Interviewer: A leucine sits on a loop of our target, Fe(2+) transport protein A from Escherichia coli O157:H7.

The target sequence: MQYTPDTAWKITGFSREISPAYRQKLLSLGMLPGSSFNVVRVAPLGDPIHIETRRVSLVLRKKDLALLEVEAVSC

The starting antibody Fv: VH: QVELVQSGAEVKKPGESLKISCKGSGYTFTDIIIGWVRQAPGKGLEWMGIIRLSDSDARYSPSFQGQVTISADKSISTAYLQWSSLKASDTAMYYCATLDDGDDYNIYWGQGTLVTVSS VL: DIALTQPASVSGSPGQSITISCTGTSSDLGDPYPVSWYQQHPGKAPKLMIYDVSERPSGVSNRFSGSKSGNTASLTISGLQAEDEADYYCSSGARSSPLDVFGGGTKLTVL

A model of the two together, with the target as the first chain:
């Protein structure tokens, strides 16, 4: 999955490869199915990625974002 | 074993066109991003832009938008940096770079291409 | 636009510690943006020393450490050695910038 700045995404689920501990961390930050995030910035070579929700601003590695199942939010 | 090999040094006159290359090897990925970095003689690094090899989606730093063209040929894992009309101020070392997308966050650099534009 | 300010030069003696600062204009580094540090010896390509503020790539000595406080990132080199003499660049971006920028660079001289 390639993320680009100024795009919005809706979380539809978690990859089954996600560890229970990491899933719980994401849940505690409001990153759960049904919630959305915006891509604010992508580092020059594609990793890491700065995202933003209503509640929190996060910098995540591309491999960690790959643990989310997502769909693009239509404008 | 990611390796980036750039085309050789260039000596040009103002107004001439130029296309330099950066060929990657040693990876099996389909989603490679190559970045170009400029360094004028005795000056600092300037990030010029990036390109995704899979679809040739290029993005530029504001200072370089419209000044150069970044392109790619994914069939030979090569990115290009191109000028339609060189200026003396384009004299610089040009590096390409890519990220190793494994668990080790490492950046691999080309050896550099020196471009000299003499008026 | 983000701009990153570094001192033009710093110096230290072998065995000592030195710190190189990287300050964003308009409080840009105050956000949770990643900050990277690069080392460049004359005539060579840059080498990544620190990414994501404080992380070291495999193969980088633990004498190199990074931190960020407020709008200033810092690279600290302990146990300074002659081979540490090089140019050092920070790199980052901000919400208002579409892509990252480099700082102006700092020449480290080992005396």
């Amino acid at each position: 999955m390639q993320y680009t700045p100024d795009t919005a995404w809706k979380i539809t689920g978690f990859s089954r490869e996600i560890s229970p501990a990491y899933r719980q961390k994401l849940l505690s930050l409001g990153m759960l199915p049904g919630s959305s995030f915006n891509v604010v910035r992508v580092a020059p070579l594609g990793d890491p990625i700065h995202i933003e929700t209503r509640r929190v601003s996060l910098v995540l590695r591309k491999k960690d974002l790959a643990l989310l199942e997502v769909e693009a939010v239509s404008c | 074993q990611v390796e980036l090999v750039q085309s050789g040094a260039e000596v040009k006159k103002p107004g001439e066109s130029l296309k330099i290359s950066c060929k990657g090897s040693g990876y099996t990925f389909t989603d490679i991003i190559i970045g170009w970095v400029r360094q004028a003689p005795g000056k600092g690094l300037e990030w010029m832009g990036i390109i995704r090899l899979s679809d040739s989606d290029a993005r530029y730093s504001p200072s370089f938008q419209g000044q150069v063209t970044i392109s790619a040929d994914k069939s030979i894992s090569t990115a290009y940096l191109q000028w339609s009309s060189l200026k003396a101020s384009d004299t610089a070392m040009y590096y390409c770079a890519t990220l190793d997308d494994g668990d080790d966050y490492n950046i691999y650099w080309g050896q550099g291409t020196l471009v000299t534009v003499s008026s | 636009d983000i701009a990153l300010t570094q001192p033009a030069s710093v110096s230290g003696s072998p065995g000592q510690s030195i710190t190189i600062s990287c300050t964003g204009t308009s409080s840009d580094l105050g956000d949770p943006y990643p900050v990277s540090w690069y080392q460049q010896h004359p005539g060579k390509a840059p080498k990544l020393m620190i990414y994501d503020v404080s992380e070291r790539p495999s193969g980088v000595s633990n004498r190199f450490s990074g931190s960020k406080s407020g709008n200033t990132a810092s690279l600290t080199i302990s146990g300074l050695q002659a081979e540490d003499e090089a140019d050092y660049y920070c790199s980052s971006g901000a919400r208002s910038s579409p892509l990252d920028v480099f700082g102006g660079g700092t020449k480290l001289t080992v005396l």

How do they meet?

Designer: That leucine, Leu45, rests against HC Ile33, HC Leu99 and HC Ile107, while nearby Arg41 pairs with LC Asp100. HC and LC mark the antibody's heavy and light chains, each numbered sequentially; unprefixed residues are the target's. All structures and outcomes here are computed predictions, not laboratory measurements.

Interviewer: What is expected from HC Phe29 to Leu, HC Asp31 to Ser and HC Asp101 to His?

Designer: Probably unchanged binding, so the start remains the current lead. The pose shifts, and HC Ser31 touches Ser28, replacing the aspartate's bonds to Gln2 and Lys62.

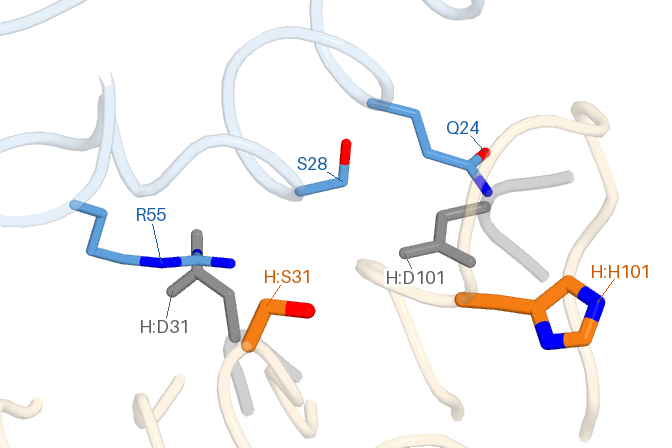
HC Asp31 to Ser and HC Asp101 to His near Gln24, Ser28 and Arg55, old binder overlaid on the new pose, with old side chains gray, new orange and target blue. The close-ups each come from a single predicted structure, whose polar contacts are dashed; a bond that most other predictions lack is treated as absent in the text.

Interviewer: Do LC Asp52 to Ile, LC Gly93 to Ala and LC Pro98 to Thr leave affinity intact?

Designer: Predicted affinity actually increases, and all three carry forward. In CDR-L2, the aspartate only grazes Val59, whereas isoleucine lies against Pro48 and Arg61, plausibly suiting their hydrocarbon parts. The other swaps may contribute.

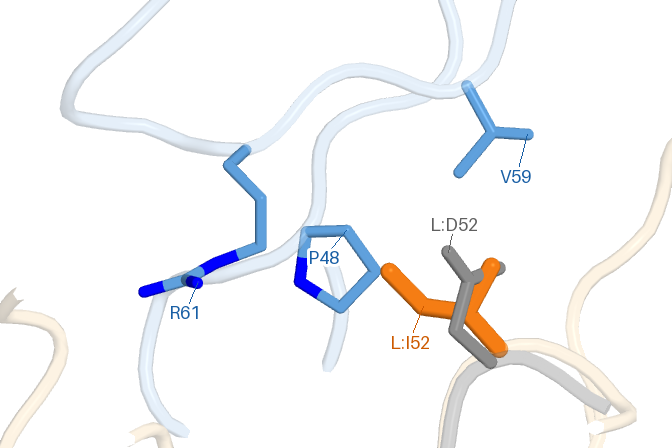
LC Asp52 to Ile beside Pro48, Val59 and Arg61.

Interviewer: Do HC Ala97 to Trp, HC Tyr105 to Asp and HC Ile107 to Trp impair binding?

Designer: Yes, severely, in the prediction. No reliable pose emerges, but these CDR-H3 swaps might crowd Leu45 and repel Asp47.

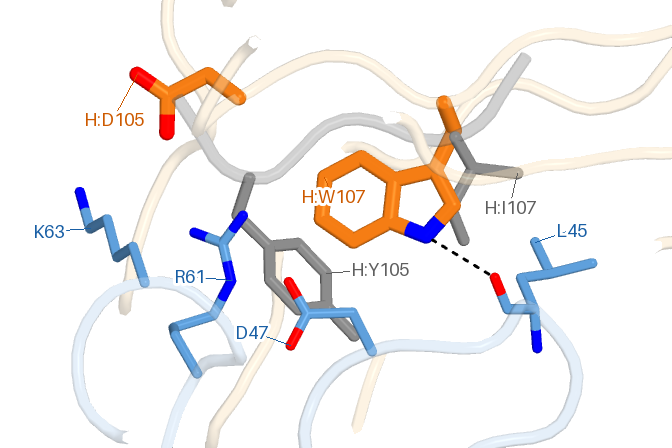
HC Tyr105 to Asp and HC Ile107 to Trp near Leu45, Asp47 and Arg61, overlaid on the new pose.

Interviewer: Do HC Ile33 to Tyr, LC Ile52 to Asp and LC Leu99 to Val improve or spoil binding?

Designer: They are predicted to spoil it badly. The tyrosine keeps contact with Leu45, but LC Asp52 releases Pro48 and Arg61, and the shorter valine scarcely reaches Pro44.

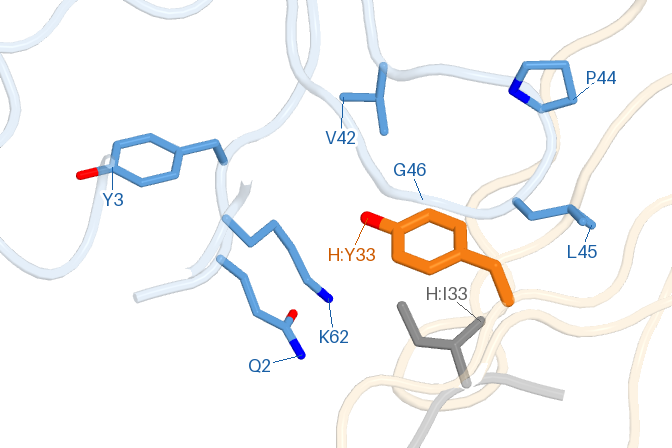
HC Ile33 to Tyr beside Val42, Leu45 and Gly46.

Interviewer: Gain, loss or neutral: HC Arg59 to Gln, HC Ala97 to Met and LC Asp100 to Met?

Designer: A large predicted loss, with no trustworthy pose. Methionine cannot reproduce LC Asp100's salt bridge to Arg41, which is one possible cause.

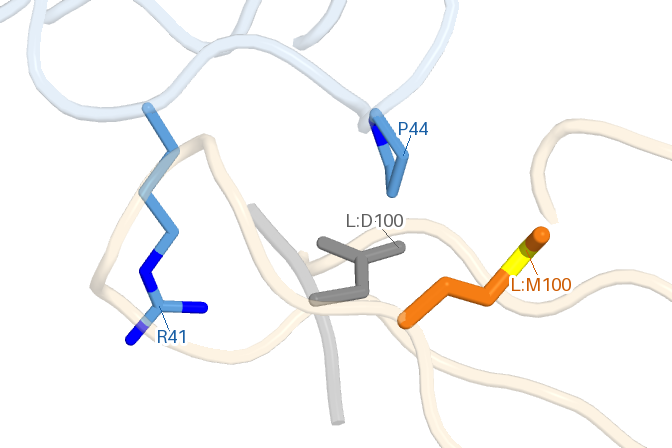
LC Asp100 to Met beside Arg41 and Pro44.

Interviewer: What should follow from HC Leu99 to Asn, LC Pro32 to Glu and LC Ile52 to Asp?

Designer: Much weaker predicted binding. The pose is uncertain, but polar groups presumably cover Leu45, Val59 and Pro48 less well than the nonpolar originals.

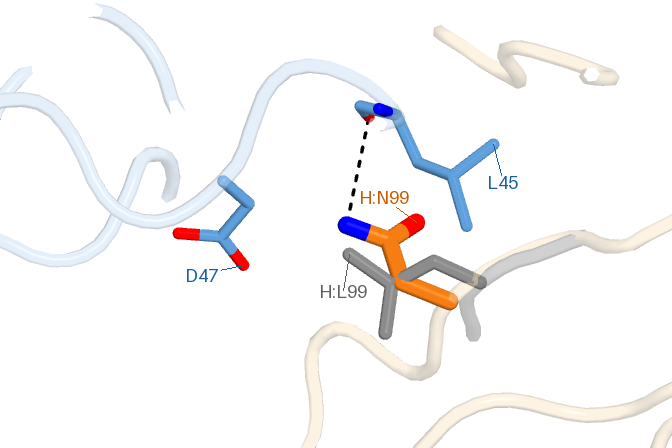
HC Leu99 to Asn beside Leu45 and Asp47.

Interviewer: Does affinity hold with HC Phe29 to Leu, LC Tyr33 to Ile and LC Pro34 to Glu?

Designer: Computed affinity rises, making this the current lead. In CDR-L1, glutamate keeps proline's contacts with Pro48 and Val59 and adds a salt bridge to Arg41. The isoleucine leaves Arg41 and lies along Ser57 to Val59. No swap's share is isolated.

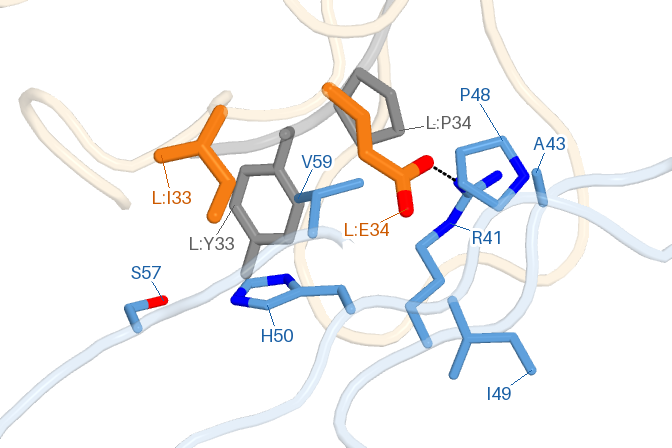
LC Tyr33 to Ile and LC Pro34 to Glu near Arg41, Pro48, His50 and Val59.

Interviewer: Is binding impaired by HC Arg52 to Tyr, HC Asp101 to Trp and LC Leu99 to Trp?

Designer: Yes, as modelled. HC Trp101 makes broad contact, but in a different pose, where LC Trp99 lacks leucine's contacts with Arg41 and Pro44.

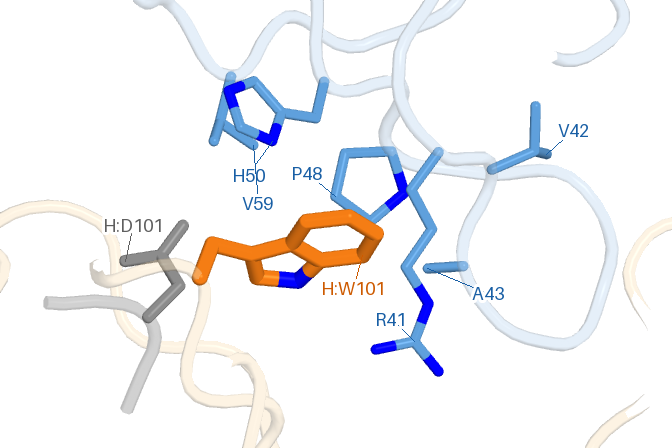
HC Asp101 to Trp near Arg41, Pro48 and His50, overlaid on the new pose.

Interviewer: Do HC Ile34 to Phe, LC Ala93 to Gly and LC Ser96 to Gly help or hurt?

Designer: They slightly improve predicted binding and carry forward. In CDR-L3, LC Gly96 forms a backbone hydrogen bond with Val40 that serine lacks, perhaps through added flexibility. The other positions only brush the target.

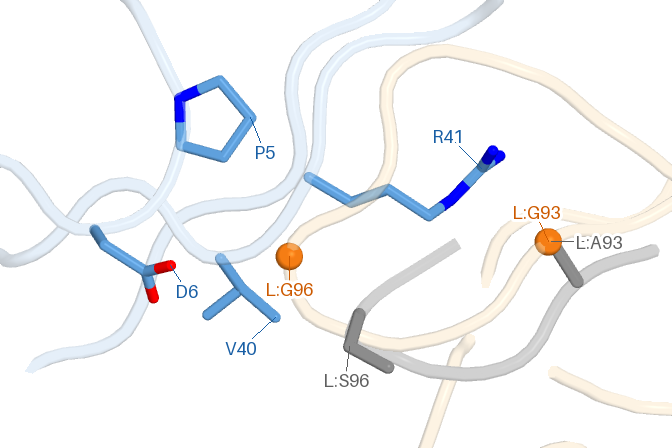
LC Ser96 to Gly and LC Ala93 to Gly near Val40 and Arg41.

Interviewer: How would you label the variant with HC Phe34 to Trp, HC Asp101 to Tyr and LC Leu99 to Met?

Designer: Neutral, by prediction, so the current lead stays. Tyrosine removes a negative charge near Asp47 and hydrogen-bonds to Leu45's backbone. The contacts don't explain why no gain follows.

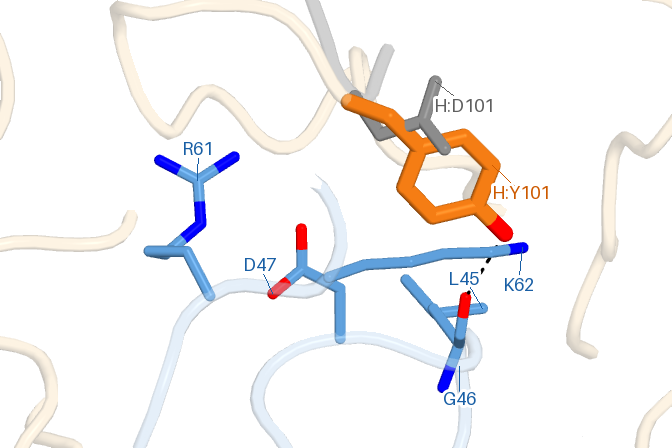
HC Asp101 to Tyr near Leu45, Asp47, Arg61 and Lys62.

Interviewer: What do you expect of LC Ala94 to Glu, LC Ser97 to Tyr and LC Thr98 to Met?

Designer: Diminished binding is predicted. Methionine trades threonine's Pro5 contact for Met1 and Val42, but no clear cause emerges.

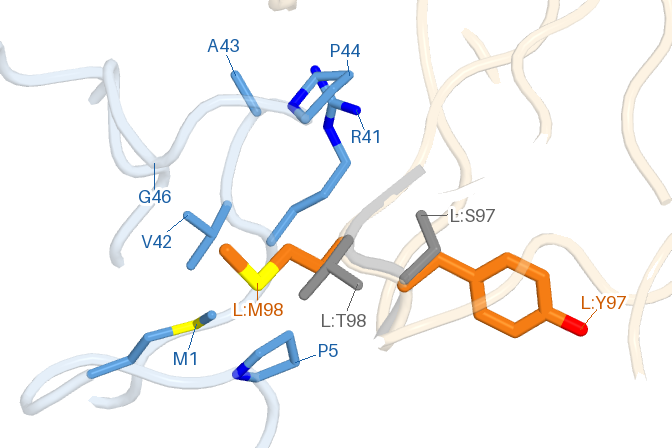
LC Thr98 to Met and LC Ser97 to Tyr near Met1, Pro5 and Val42.

Interviewer: Is affinity intact after LC Leu29 to Val, LC Glu34 to Phe and LC Thr98 to Pro?

Designer: No, modelled affinity drops. Phenylalanine touches more of the target but cannot form a salt bridge with Arg41, and proline gives up Pro5. Wider contact need not mean a better fit.

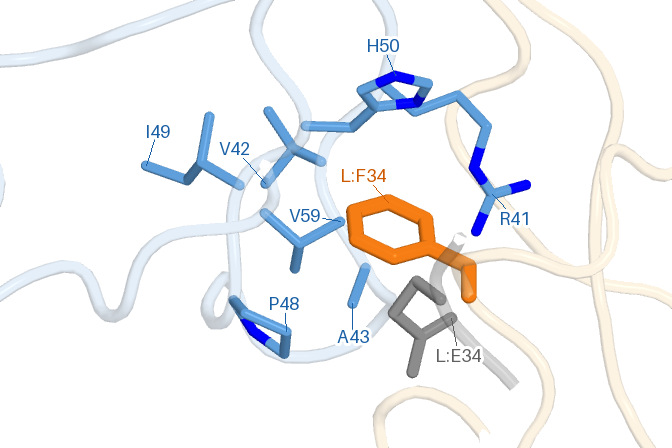
LC Glu34 to Phe beside Arg41, Pro48, His50 and Val59.

Interviewer: Do LC Ile33 to Tyr, LC Gly96 to Ser and LC Thr98 to Pro impair binding?

Designer: No, predicted binding is about the same, and the current lead stays. The Val40 backbone bond, Pro5 contact and LC Glu34 salt bridge disappear. Tyrosine's closer fit against His50, Ser57 and Val59 may compensate.

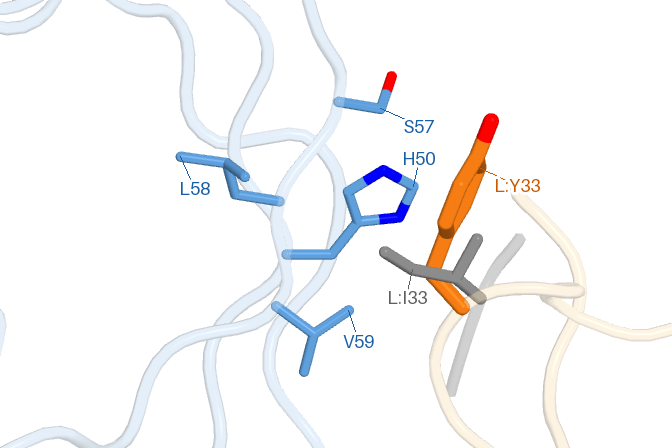
LC Ile33 to Tyr beside His50, Ser57 and Val59.

Interviewer: Would LC Pro32 to Leu, LC Ile52 to Asp and LC Thr98 to Pro improve or spoil binding?

Designer: The prediction is far worse. Aspartate again abandons Pro48 and Arg61. Every variant restoring it fares badly, suggesting isoleucine matters, though other swaps always accompany it.

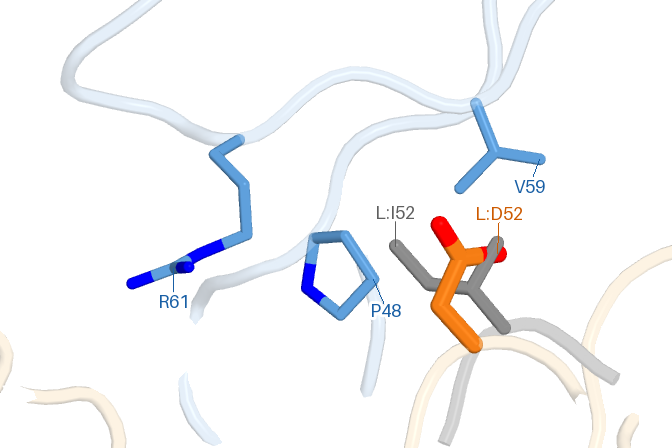
LC Ile52 to Asp beside Pro48, Val59 and Arg61.

Interviewer: Gain, loss or neutral for HC Thr98 to Ile, HC Tyr105 to Arg and LC Arg95 to Glu?

Designer: A large computed loss. HC Arg105 pairs with Asp47 but loses tyrosine's contacts with Pro48 and Arg61. The LC charge reversal also removes a salt bridge to Glu52.

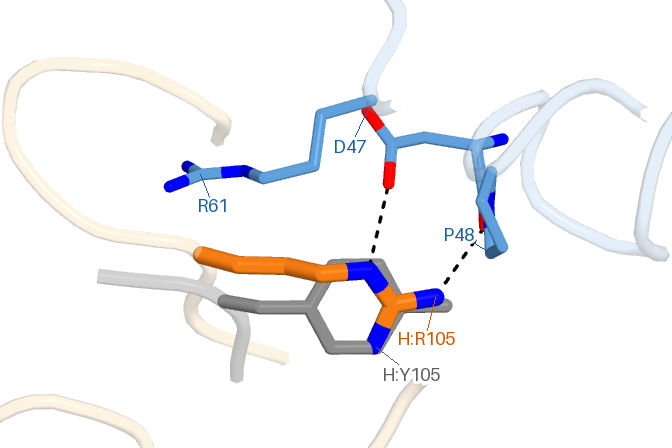
HC Tyr105 to Arg beside Asp47, Pro48 and Arg61.

Interviewer: What is the outlook for HC Tyr105 to Gln, LC Gly93 to Asp and LC Thr98 to Asn?

Designer: Greatly diminished binding is expected. Glutamine hydrogen-bonds to Asp47 and Arg61 but leaves Pro48, suggesting the ring matters. LC Asp93 pairs with Arg41, while LC Glu34 and LC Arg95 lose their salt bridges.

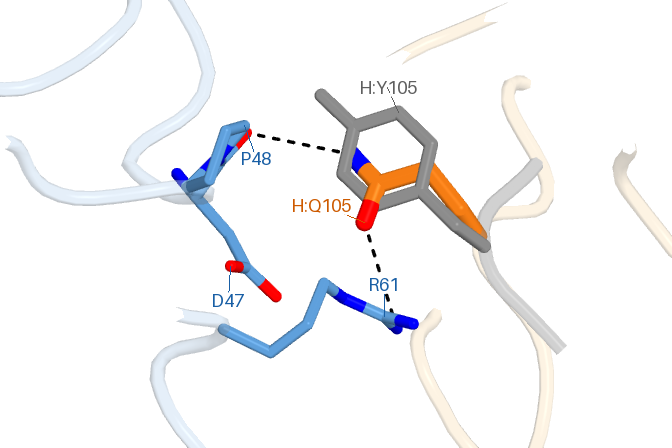
HC Tyr105 to Gln beside Asp47, Pro48 and Arg61.

Interviewer: Which design comes out best?

Designer: The one carrying HC Leu29, HC Phe34, LC Ile33, LC Glu34, LC Ile52, LC Gly96 and LC Thr98. Its predicted binding is far better than the start's, with moderate confidence in the interface.

Its sequence: VH: QVELVQSGAEVKKPGESLKISCKGSGYTLTDIIFGWVRQAPGKGLEWMGIIRLSDSDARYSPSFQGQVTISADKSISTAYLQWSSLKASDTAMYYCATLDDGDDYNIYWGQGTLVTVSS VL: DIALTQPASVSGSPGQSITISCTGTSSDLGDPIEVSWYQQHPGKAPKLMIYIVSERPSGVSNRFSGSKSGNTASLTISGLQAEDEADYYCSSGARGSTLDVFGGGTKLTVL

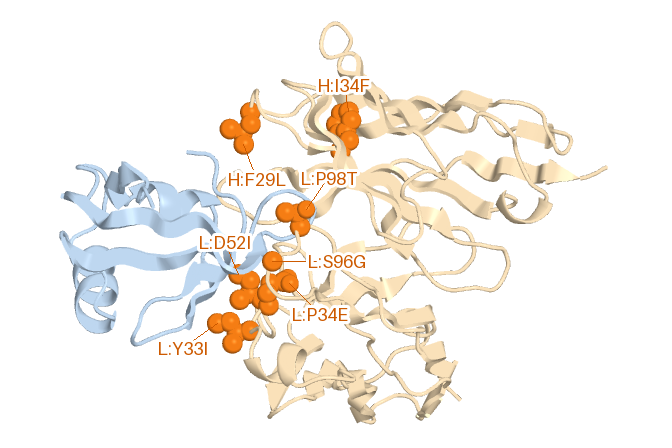
The final complex, target pale blue and binder pale orange, with side chains that differ from the start as orange spheres.

Interviewer: What does this target want from a binder?

Designer: The predictions favor nonpolar cover for its loop: HC Ile33, HC Leu99 and HC Ile107 around Leu45, with HC Trp47 and HC Ile50 against Pro44. Over Pro48 and Arg61, they favor aromatic HC Tyr105 and aliphatic LC Ile52. Complementary charges complete the site, with LC Glu34 and LC Asp100 at Arg41, and LC Arg95 at Glu52.

Because the swaps come in groups, each preference is an inference. Still, the predictions argue against replacing HC Tyr105's ring with a polar or charged chain, turning LC Ile52 into aspartate, removing the acids beside Arg41, or adding bulk at HC Ala97 near Leu45.